A binder at this largely helical site had to cover an exposed tryptophan and its nonpolar neighbours while also finding partners for nearby acidic and polar side chains. The target was an anti-sigma factor antagonist from Pseudonocardia, and the binder was a nanobody. Structures and outcomes were all computed, with each effect inferred by comparing modelled interfaces, and nothing was measured.

Target sequence: MHDPDTHSLRQDDPAPLRLDVDDRPDALVLVVGGEIDNTTVDSLREAMDRAVADLGDRHLVLDLAHVEFFGSAGIAVLVEALSGVWATAGAQQPFRIVVDDTRPVLRPIQVSGLESHLRLYSDLADALSGT

Starting nanobody: QVQLVESGGSLVQPGGSLRLSCAASGRDFSTLVMGWFRQAPGKEREFVAAIVWISDRTNYADSAKGRFTLSRDNTKNTVYLQMNSLKPDDTAVYYCAALALVTRGGSRRVDEYWGQGTQVTVSS

Computed backbone of the complex, before any changes:
């Protein structure tokens, strides 16, 4: 019989970081939810590395619309992704990011100064079309 | 402004080694990524290697893997490219490149910065 304190660990909270890959003919979409911090960021890095390796001629879309926390670890991943585009020979494919401006992702990106190097979209449909 | 200064380019024989360095300097900046590109005569500039400053993650072009090692000195804002087993095909001007955050007048901006290049020639 578990005590009451351990029952709170079975609670309703979703996993701290959620990742899903939507593999489309013209885009690879990495859908991210939950919290991006120092404890979760390695999982995101692994997913990003695999996405870049599998990308081919497609657009890479990072969907952050459901992210609930985005700290300095998140900024580091975005910098790493930009560096990875450098490493991909002949990479002309813009790295596209979906953000919801009511969520805590857009502001850190703006404050970090990265906005001019990133293609930000308000929803996935726009990111997929490139408009 | 950030200035990148490369050094270490030289003439070497095939199979030889060189160590390139690149120092970033300026006011009110933070290095985010530093790395190396190269351009051989008549070819487009191509990626060689880069390191992400905060995480130490490195990326290498396929042509560099196993032969080149990128490292950094955080205290000097400097990267080093150790090039071993050099081949004639490695002959190029090597350019240092950086993504850096510059704070000026209360605004923050990330820009790309490039050095003037250092010549590496591999020839018998």
């Amino acid at each position: 019989m578990h005590d009451p304190d351990t029952h709170s660990l079975r609670q309703d909270d979703p996993a701290p970081l959620r990742l899903d890959v939507d593999d489309r003919p013209d885009a690879l979409v990495l859908v991210v939810g939950g919290e991006i911090d120092n404890t979760t960021v390695d999982s995101l890095r692994e997913a990003m590395d695999r996405a870049v390796a599998d990308l081919g001629d497609r657009h890479l879309v990072l969907d952050l619309a459901h992210v609930e926390f985005f700290g300095s670890a998140g900024i580091a991943v975005l910098v790493e992704a930009l560096s990875g585009v450098w490493a991909t020979a002949g990479a002309q494919q813009p790295f596209r990011i979906v953000v919801d401006d009511t969520r805590p992702v857009l502001r850190p990106i703006q404050v970090s100064g990265l906005e001019s190097h990133l293609r930000l979209y308000s929803d996935l449909a726009d990111a997929l079309s490139g408009t | 402004q950030v200035q990148l200064v490369e050094s270490g380019g030289s003439l070497v024989q095939p199979g030889g080694s060189l160590r390139l360095s690149c120092a970033a300097s300026g006011r009110d900046f933070s290095t985010l990524v530093m790395g190396w590109f190269r351009q051989a005569p008549g070819k487009e500039r191509e990626f060689v290697a880069a390191i992400v400053w905060i995480s130490d993650r490195t990326n290498y072009a396929d042509s560099a893997k196993g032969r080149f090692t990128l490292s950094r000195d955080n205290t000097k804002n400097t990267v080093y490219l150790q090039m071993n087993s050099l081949k004639p095909d490695d002959t190029a001007v090597y350019y240092c490149a950086a993504l850096a955050l510059v704070t000026r007048g209360g605004s923050r901006r990330v820009d790309e910065y490039w050095g003037q290049g250092t010549q590496v020639t591999v020839s018998s």

Numbering ran sequentially along each chain. In the starting model, the binder's Val33, Phe37, Phe47, Ala50, Ala97, Leu99 and Glu112 surrounded the target's Trp86. CDR2 faced the target's Glu80, and CDR3 reached the stretch from its Val111 to His117. Each candidate was built on the best design so far and compared with it.

V110A changed a CDR3 valine that lay against the target's Leu114 and His117 and hydrogen-bonded to His117 through its backbone. The verdict was a predicted stabilization of binding, and the change was kept. Ala110 made backbone hydrogen bonds to the target's Gly113, Ser116 and His117, although binder Arg108 lost its bond to the target's Val111. The smaller side chain probably let the main chain approach more closely.

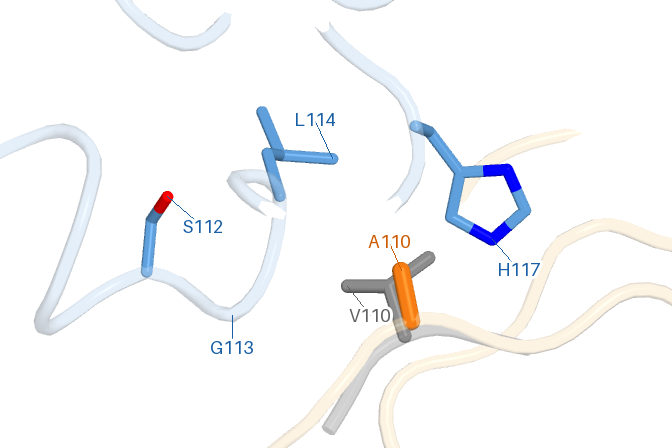
V110A near the target's Gly113, Leu114 and His117, with the old side chain gray, the new one orange and target residues blue. Here and below, any dashes link polar atoms that lie close in one sampled model; the description keeps to bonds found in a majority of the models.

R57Y replaced a CDR2 arginine that formed salt bridges with the target's Asp49 and Glu80, despite lying near its like-charged Arg45. This was predicted to be a far worse binder. The model could not place it reliably, plausibly because neutral tyrosine could not compensate the acidic patch.

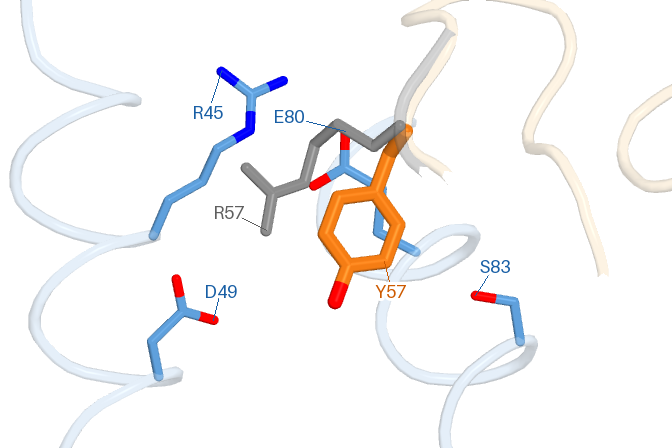
R57Y with the target's Arg45, Asp49, Glu80 and Ser83.

S55Y changed the CDR2 serine that hydrogen-bonded to the target's Glu80. The bottom line was much poorer predicted binding, with no dependable pose. An aromatic ring may have been too large for a spot suited to a compact hydrogen-bond donor.

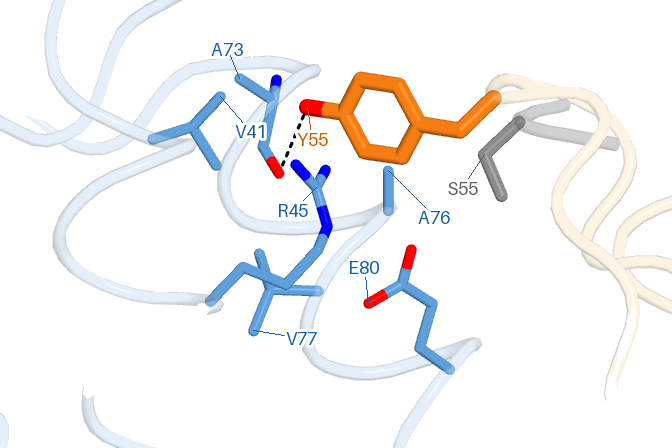
S55Y with the target's Arg45, Ala76, Val77 and Glu80.

A97K changed an alanine at the base of CDR3 that touched the target's Trp86. The change was computed to be strongly stabilizing and was carried forward. Lys97 still met Trp86, as did binder Ala50, while binder Glu112 shifted its packing from Trp86 to the target's His117. Lysine's flexible chain could plausibly cover more of the indole, perhaps aided by attraction between its charge and the ring.

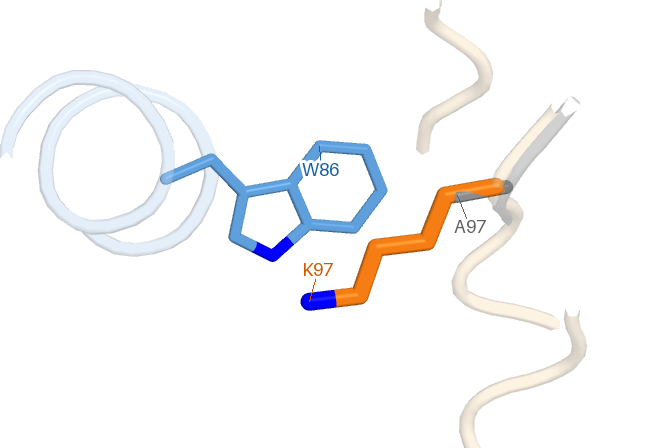
A97K beside the target's Trp86.

A110G+D111R altered CDR3's Ala110, whose backbone bonded to the target's Gly113 and His117, and Asp111, which grazed that histidine. The pair gave a worse predicted binder. Gly110 lost the hydrogen bonds and Arg111 found no lasting partner. Glycine may have loosened the loop, but its effect could not be separated from the charge reversal.

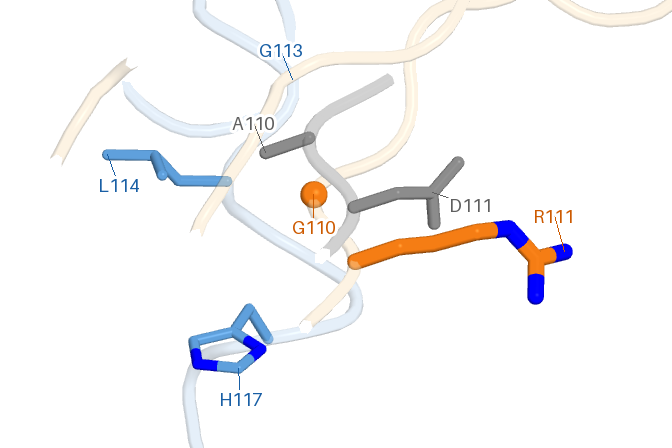
A110G+D111R near the target's Gly113, Leu114 and His117.

K97W replaced the lysine lying against the target's Trp86. Predicted binding was much poorer, and no trustworthy complex emerged. A rigid, bulky ring probably could not fit where a slender chain had.

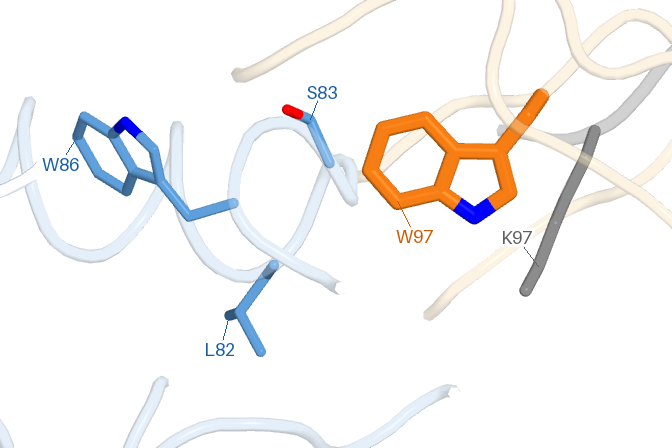
K97W with the target's Leu82, Ser83 and Trp86.

L99Y+R108K changed CDR3's Leu99, which rested on the target's His117, and Arg108, which brushed its Val111 and Gly113. Together they were predicted to be strongly destabilizing. Tyr99 reached the target's Leu82 and Trp86 and hydrogen-bonded to His117, while Lys108 stayed peripheral. Binder Glu112 lost its packing against His117, so crowding was possible, but neither change was isolated.

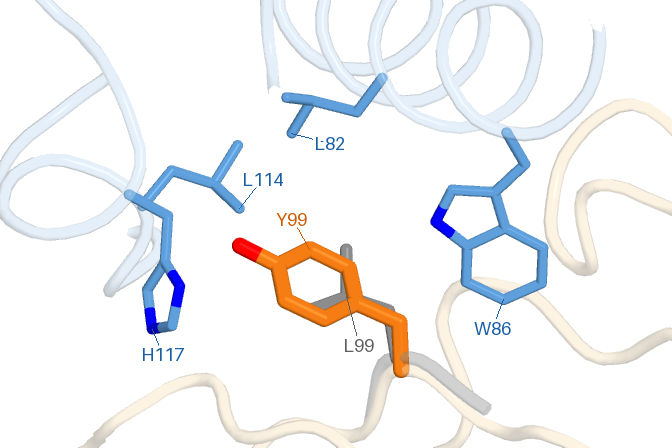
L99Y with the target's Leu82, Trp86, Leu114 and His117.

A110P changed the alanine whose backbone bonded to the target's Gly113 and His117. The model indicated a far worse binder. Pro110 touched His117, but the hydrogen bonds were gone. Proline has no amide hydrogen and restricts the main chain, which likely prevented that pairing.

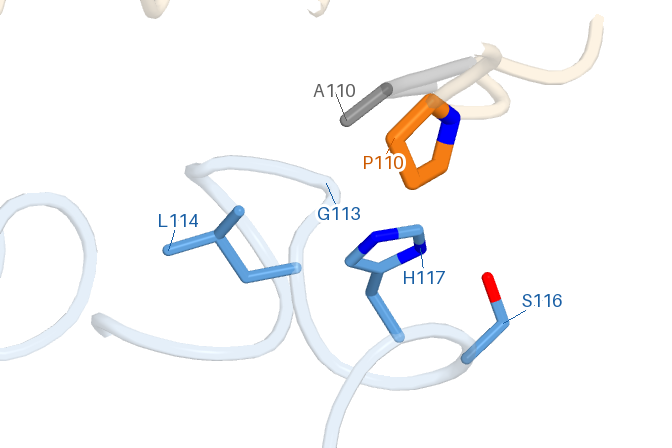
A110P with the target's Gly113, Leu114, Ser116 and His117.

A50P+S55L altered CDR2's Ala50, which touched the target's Trp86, and Ser55, the partner of its Glu80. The result was much poorer predicted binding and an uncertain placement. Proline could have distorted the strand, and leucine's side chain could not hydrogen-bond to Glu80, so either might have been responsible.

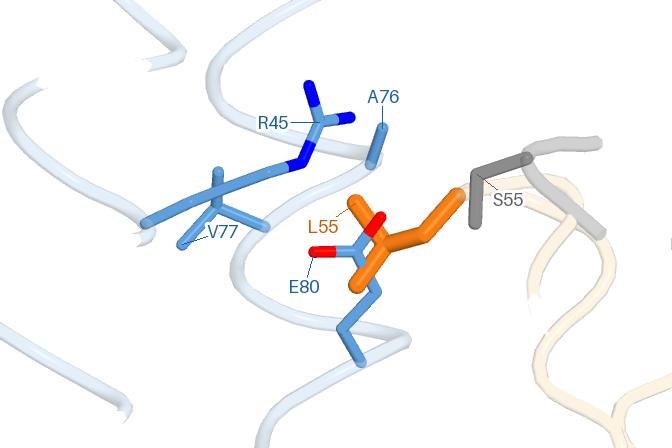
S55L laid onto the earlier design's pose, with the target's Arg45, Ala76, Val77 and Glu80.

L99H changed the leucine resting on the target's His117. The computed verdict was strongly destabilizing, with no reliable pose to inspect. A flat, polar imidazole was presumably a poor substitute for leucine's nonpolar bulk.

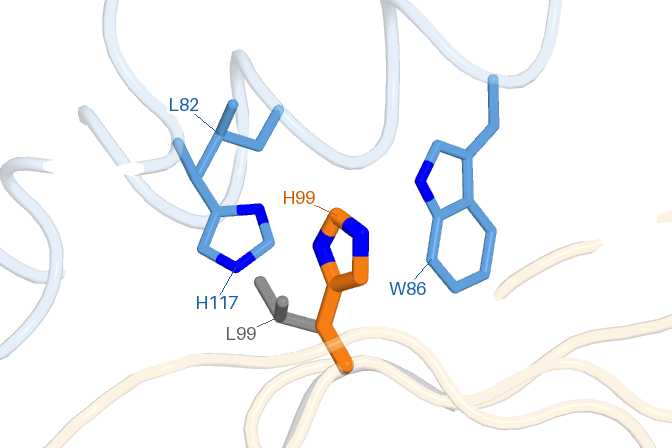
L99H laid onto the earlier design's pose, with the target's Leu82, Trp86 and His117.

A110L replaced the alanine whose main chain paired with the target's Gly113 and His117. It made a far worse binder in the prediction. Leu110 leaned on His117 without the backbone bonds, and binder Leu99 and Glu112 both lost their packing against that histidine. As with valine, extra bulk seemed to hold the loop away.

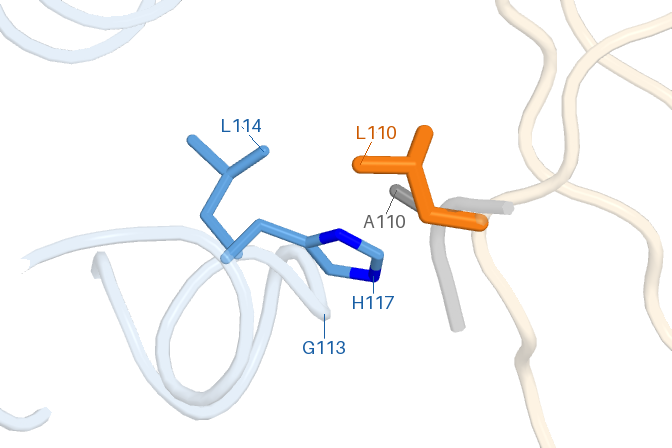
A110L with the target's Gly113, Leu114 and His117.

S55N+T58I changed CDR2's Ser55, hydrogen-bonded to the target's Glu80, and Thr58, which had no consistent target contact. Predicted binding improved, and both changes were kept. Asn55 preserved the Glu80 bond and Ile58 stayed off the interface. Binder Leu99 gained contact with the target's Trp86, while Ala110 gained contact with its Leu114 and a backbone bond to its Ser116. The nanobody may have settled more snugly, though neither change could be credited alone.

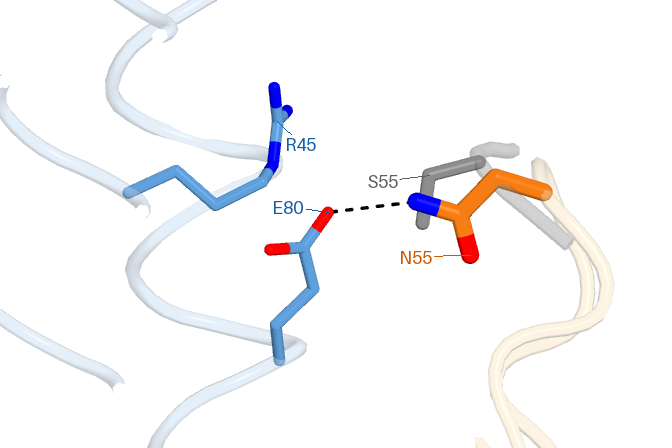
S55N with the target's Arg45 and Glu80.

N59G+D111E altered CDR2's Asn59, which hydrogen-bonded to the target's Ser83 and touched its Ala87, and Asp111, by then without a stable partner. The pair was predicted to be strongly destabilizing. Gly59 made no lasting contact, Glu111 only skimmed the target's His117, and the recently gained Trp86 and Ser116 contacts disappeared. Losing the asparagine's amide was the likelier cause, but it was not tested alone.

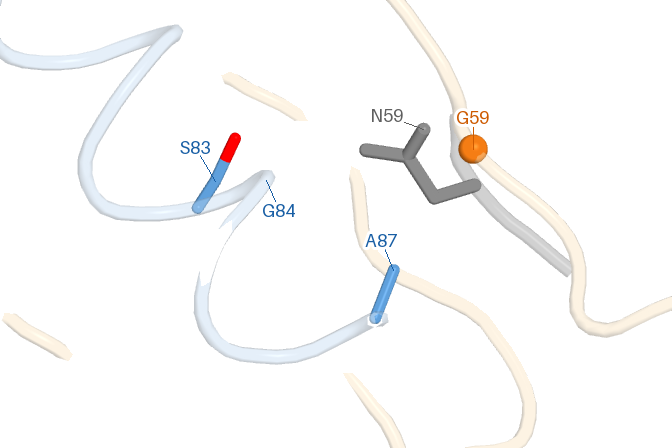
N59G with the target's Ser83, Gly84 and Ala87.

L99V shortened the leucine that now spanned the target's Trp86 and His117. A far worse binder was predicted. Val99 still touched both, while binder Val33 lost the target's Ser83 and Phe37 gained its Ala91. These shifts did not explain so large a drop, though valine may have filled the space less well.

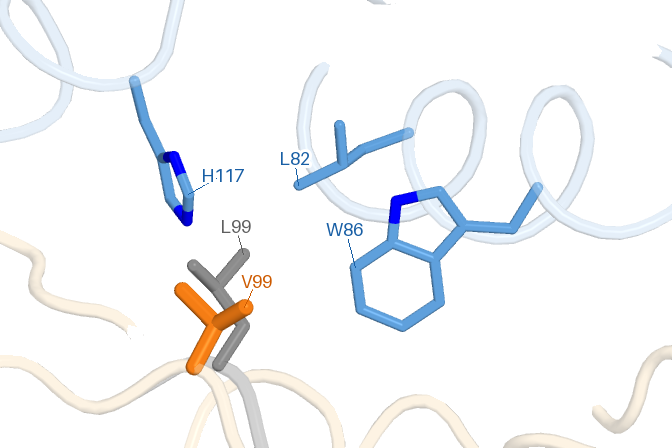
L99V with the target's Leu82, Trp86 and His117.

K97T changed the lysine alongside the target's Trp86. Computed binding was much poorer, and the complex could not be modelled with confidence. Short, branched threonine probably lacked lysine's reach as well as its charge.

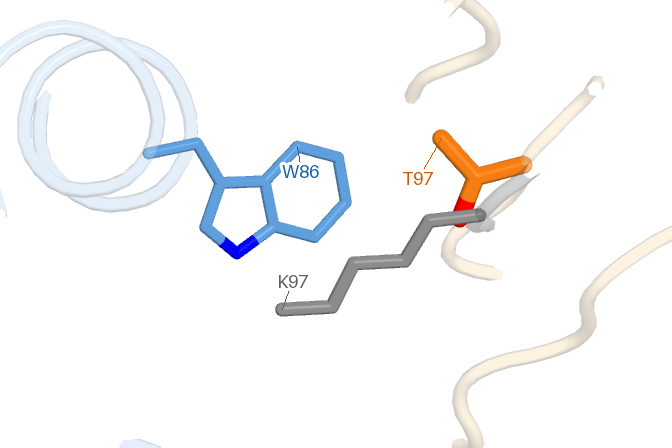
K97T beside the target's Trp86.

R109T replaced a CDR3 arginine in marginal contact with the target's Gly113 and Ser116. The change was predicted to be about neutral for binding and was not adopted. Thr109 was equally marginal, suggesting that this side chain contributed little.

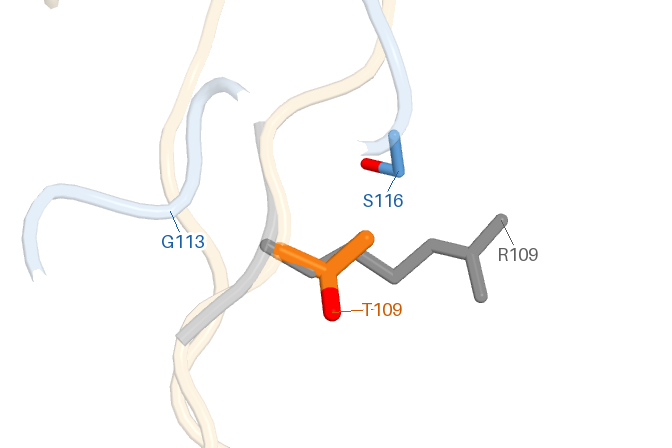
R109T with the target's Gly113 and Ser116.

L99D changed the leucine between the target's Trp86 and His117. It produced a far worse predicted binder. Asp99 hydrogen-bonded to both, while binder Glu112 lost its packing against His117. The new bonds probably did not repay the cost of partly burying a carboxylate.

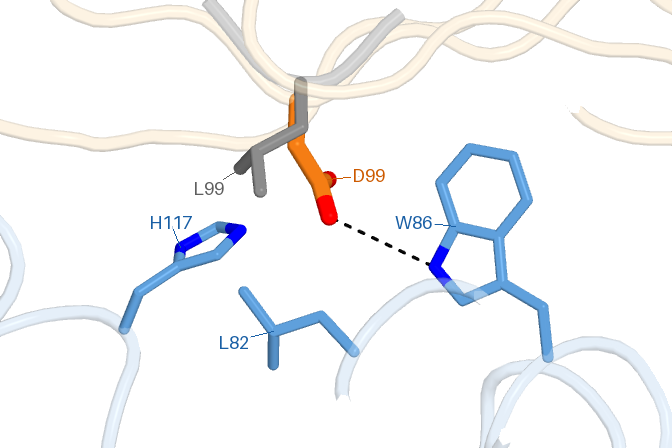
L99D with the target's Leu82, Trp86 and His117.

The best design overall carried S55N+T58I+A97K+V110A. It had a confidently modelled interface and was predicted to bind far better than the starting nanobody.

Final nanobody: QVQLVESGGSLVQPGGSLRLSCAASGRDFSTLVMGWFRQAPGKEREFVAAIVWINDRINYADSAKGRFTLSRDNTKNTVYLQMNSLKPDDTAVYYCKALALVTRGGSRRADEYWGQGTQVTVSS

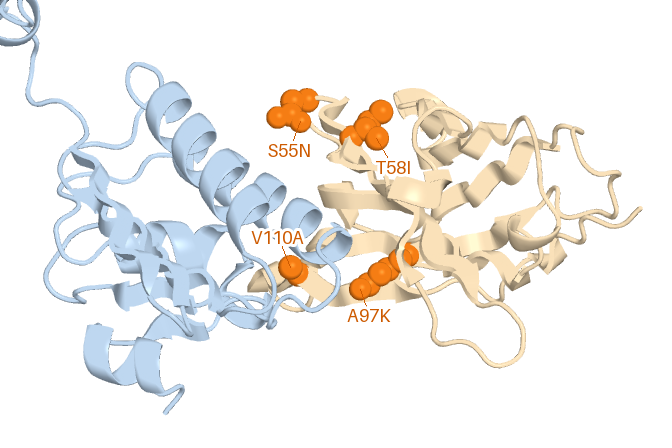
The final complex, with the target pale blue, the binder pale orange and side chains that differ from the start as orange spheres.

For this target, the predictions favored enclosing Trp86 with the binder's Val33, Phe37, Phe47 and Ala50, together with a long, flexible lysine at 97 and a leucine at 99 that also reached the target's His117. In CDR2 they favored Arg57 against the target's Asp49 and Glu80, a compact hydrogen-bond donor at 55 for Glu80, and Asn59 facing its Ser83. At binder position 110, alanine best allowed backbone bonding to the target's Gly113 and Ser116, with binder Glu112 engaging His117 nearby. Position 109 appeared tolerant.

The predictions argued against aromatic rings at binder positions 55, 57 and 97, short side chains at 97, shorter or more polar ones at 99, and bulk or proline at 110. Added hydrogen bonds did not rescue candidates that gave up the leucine at 99.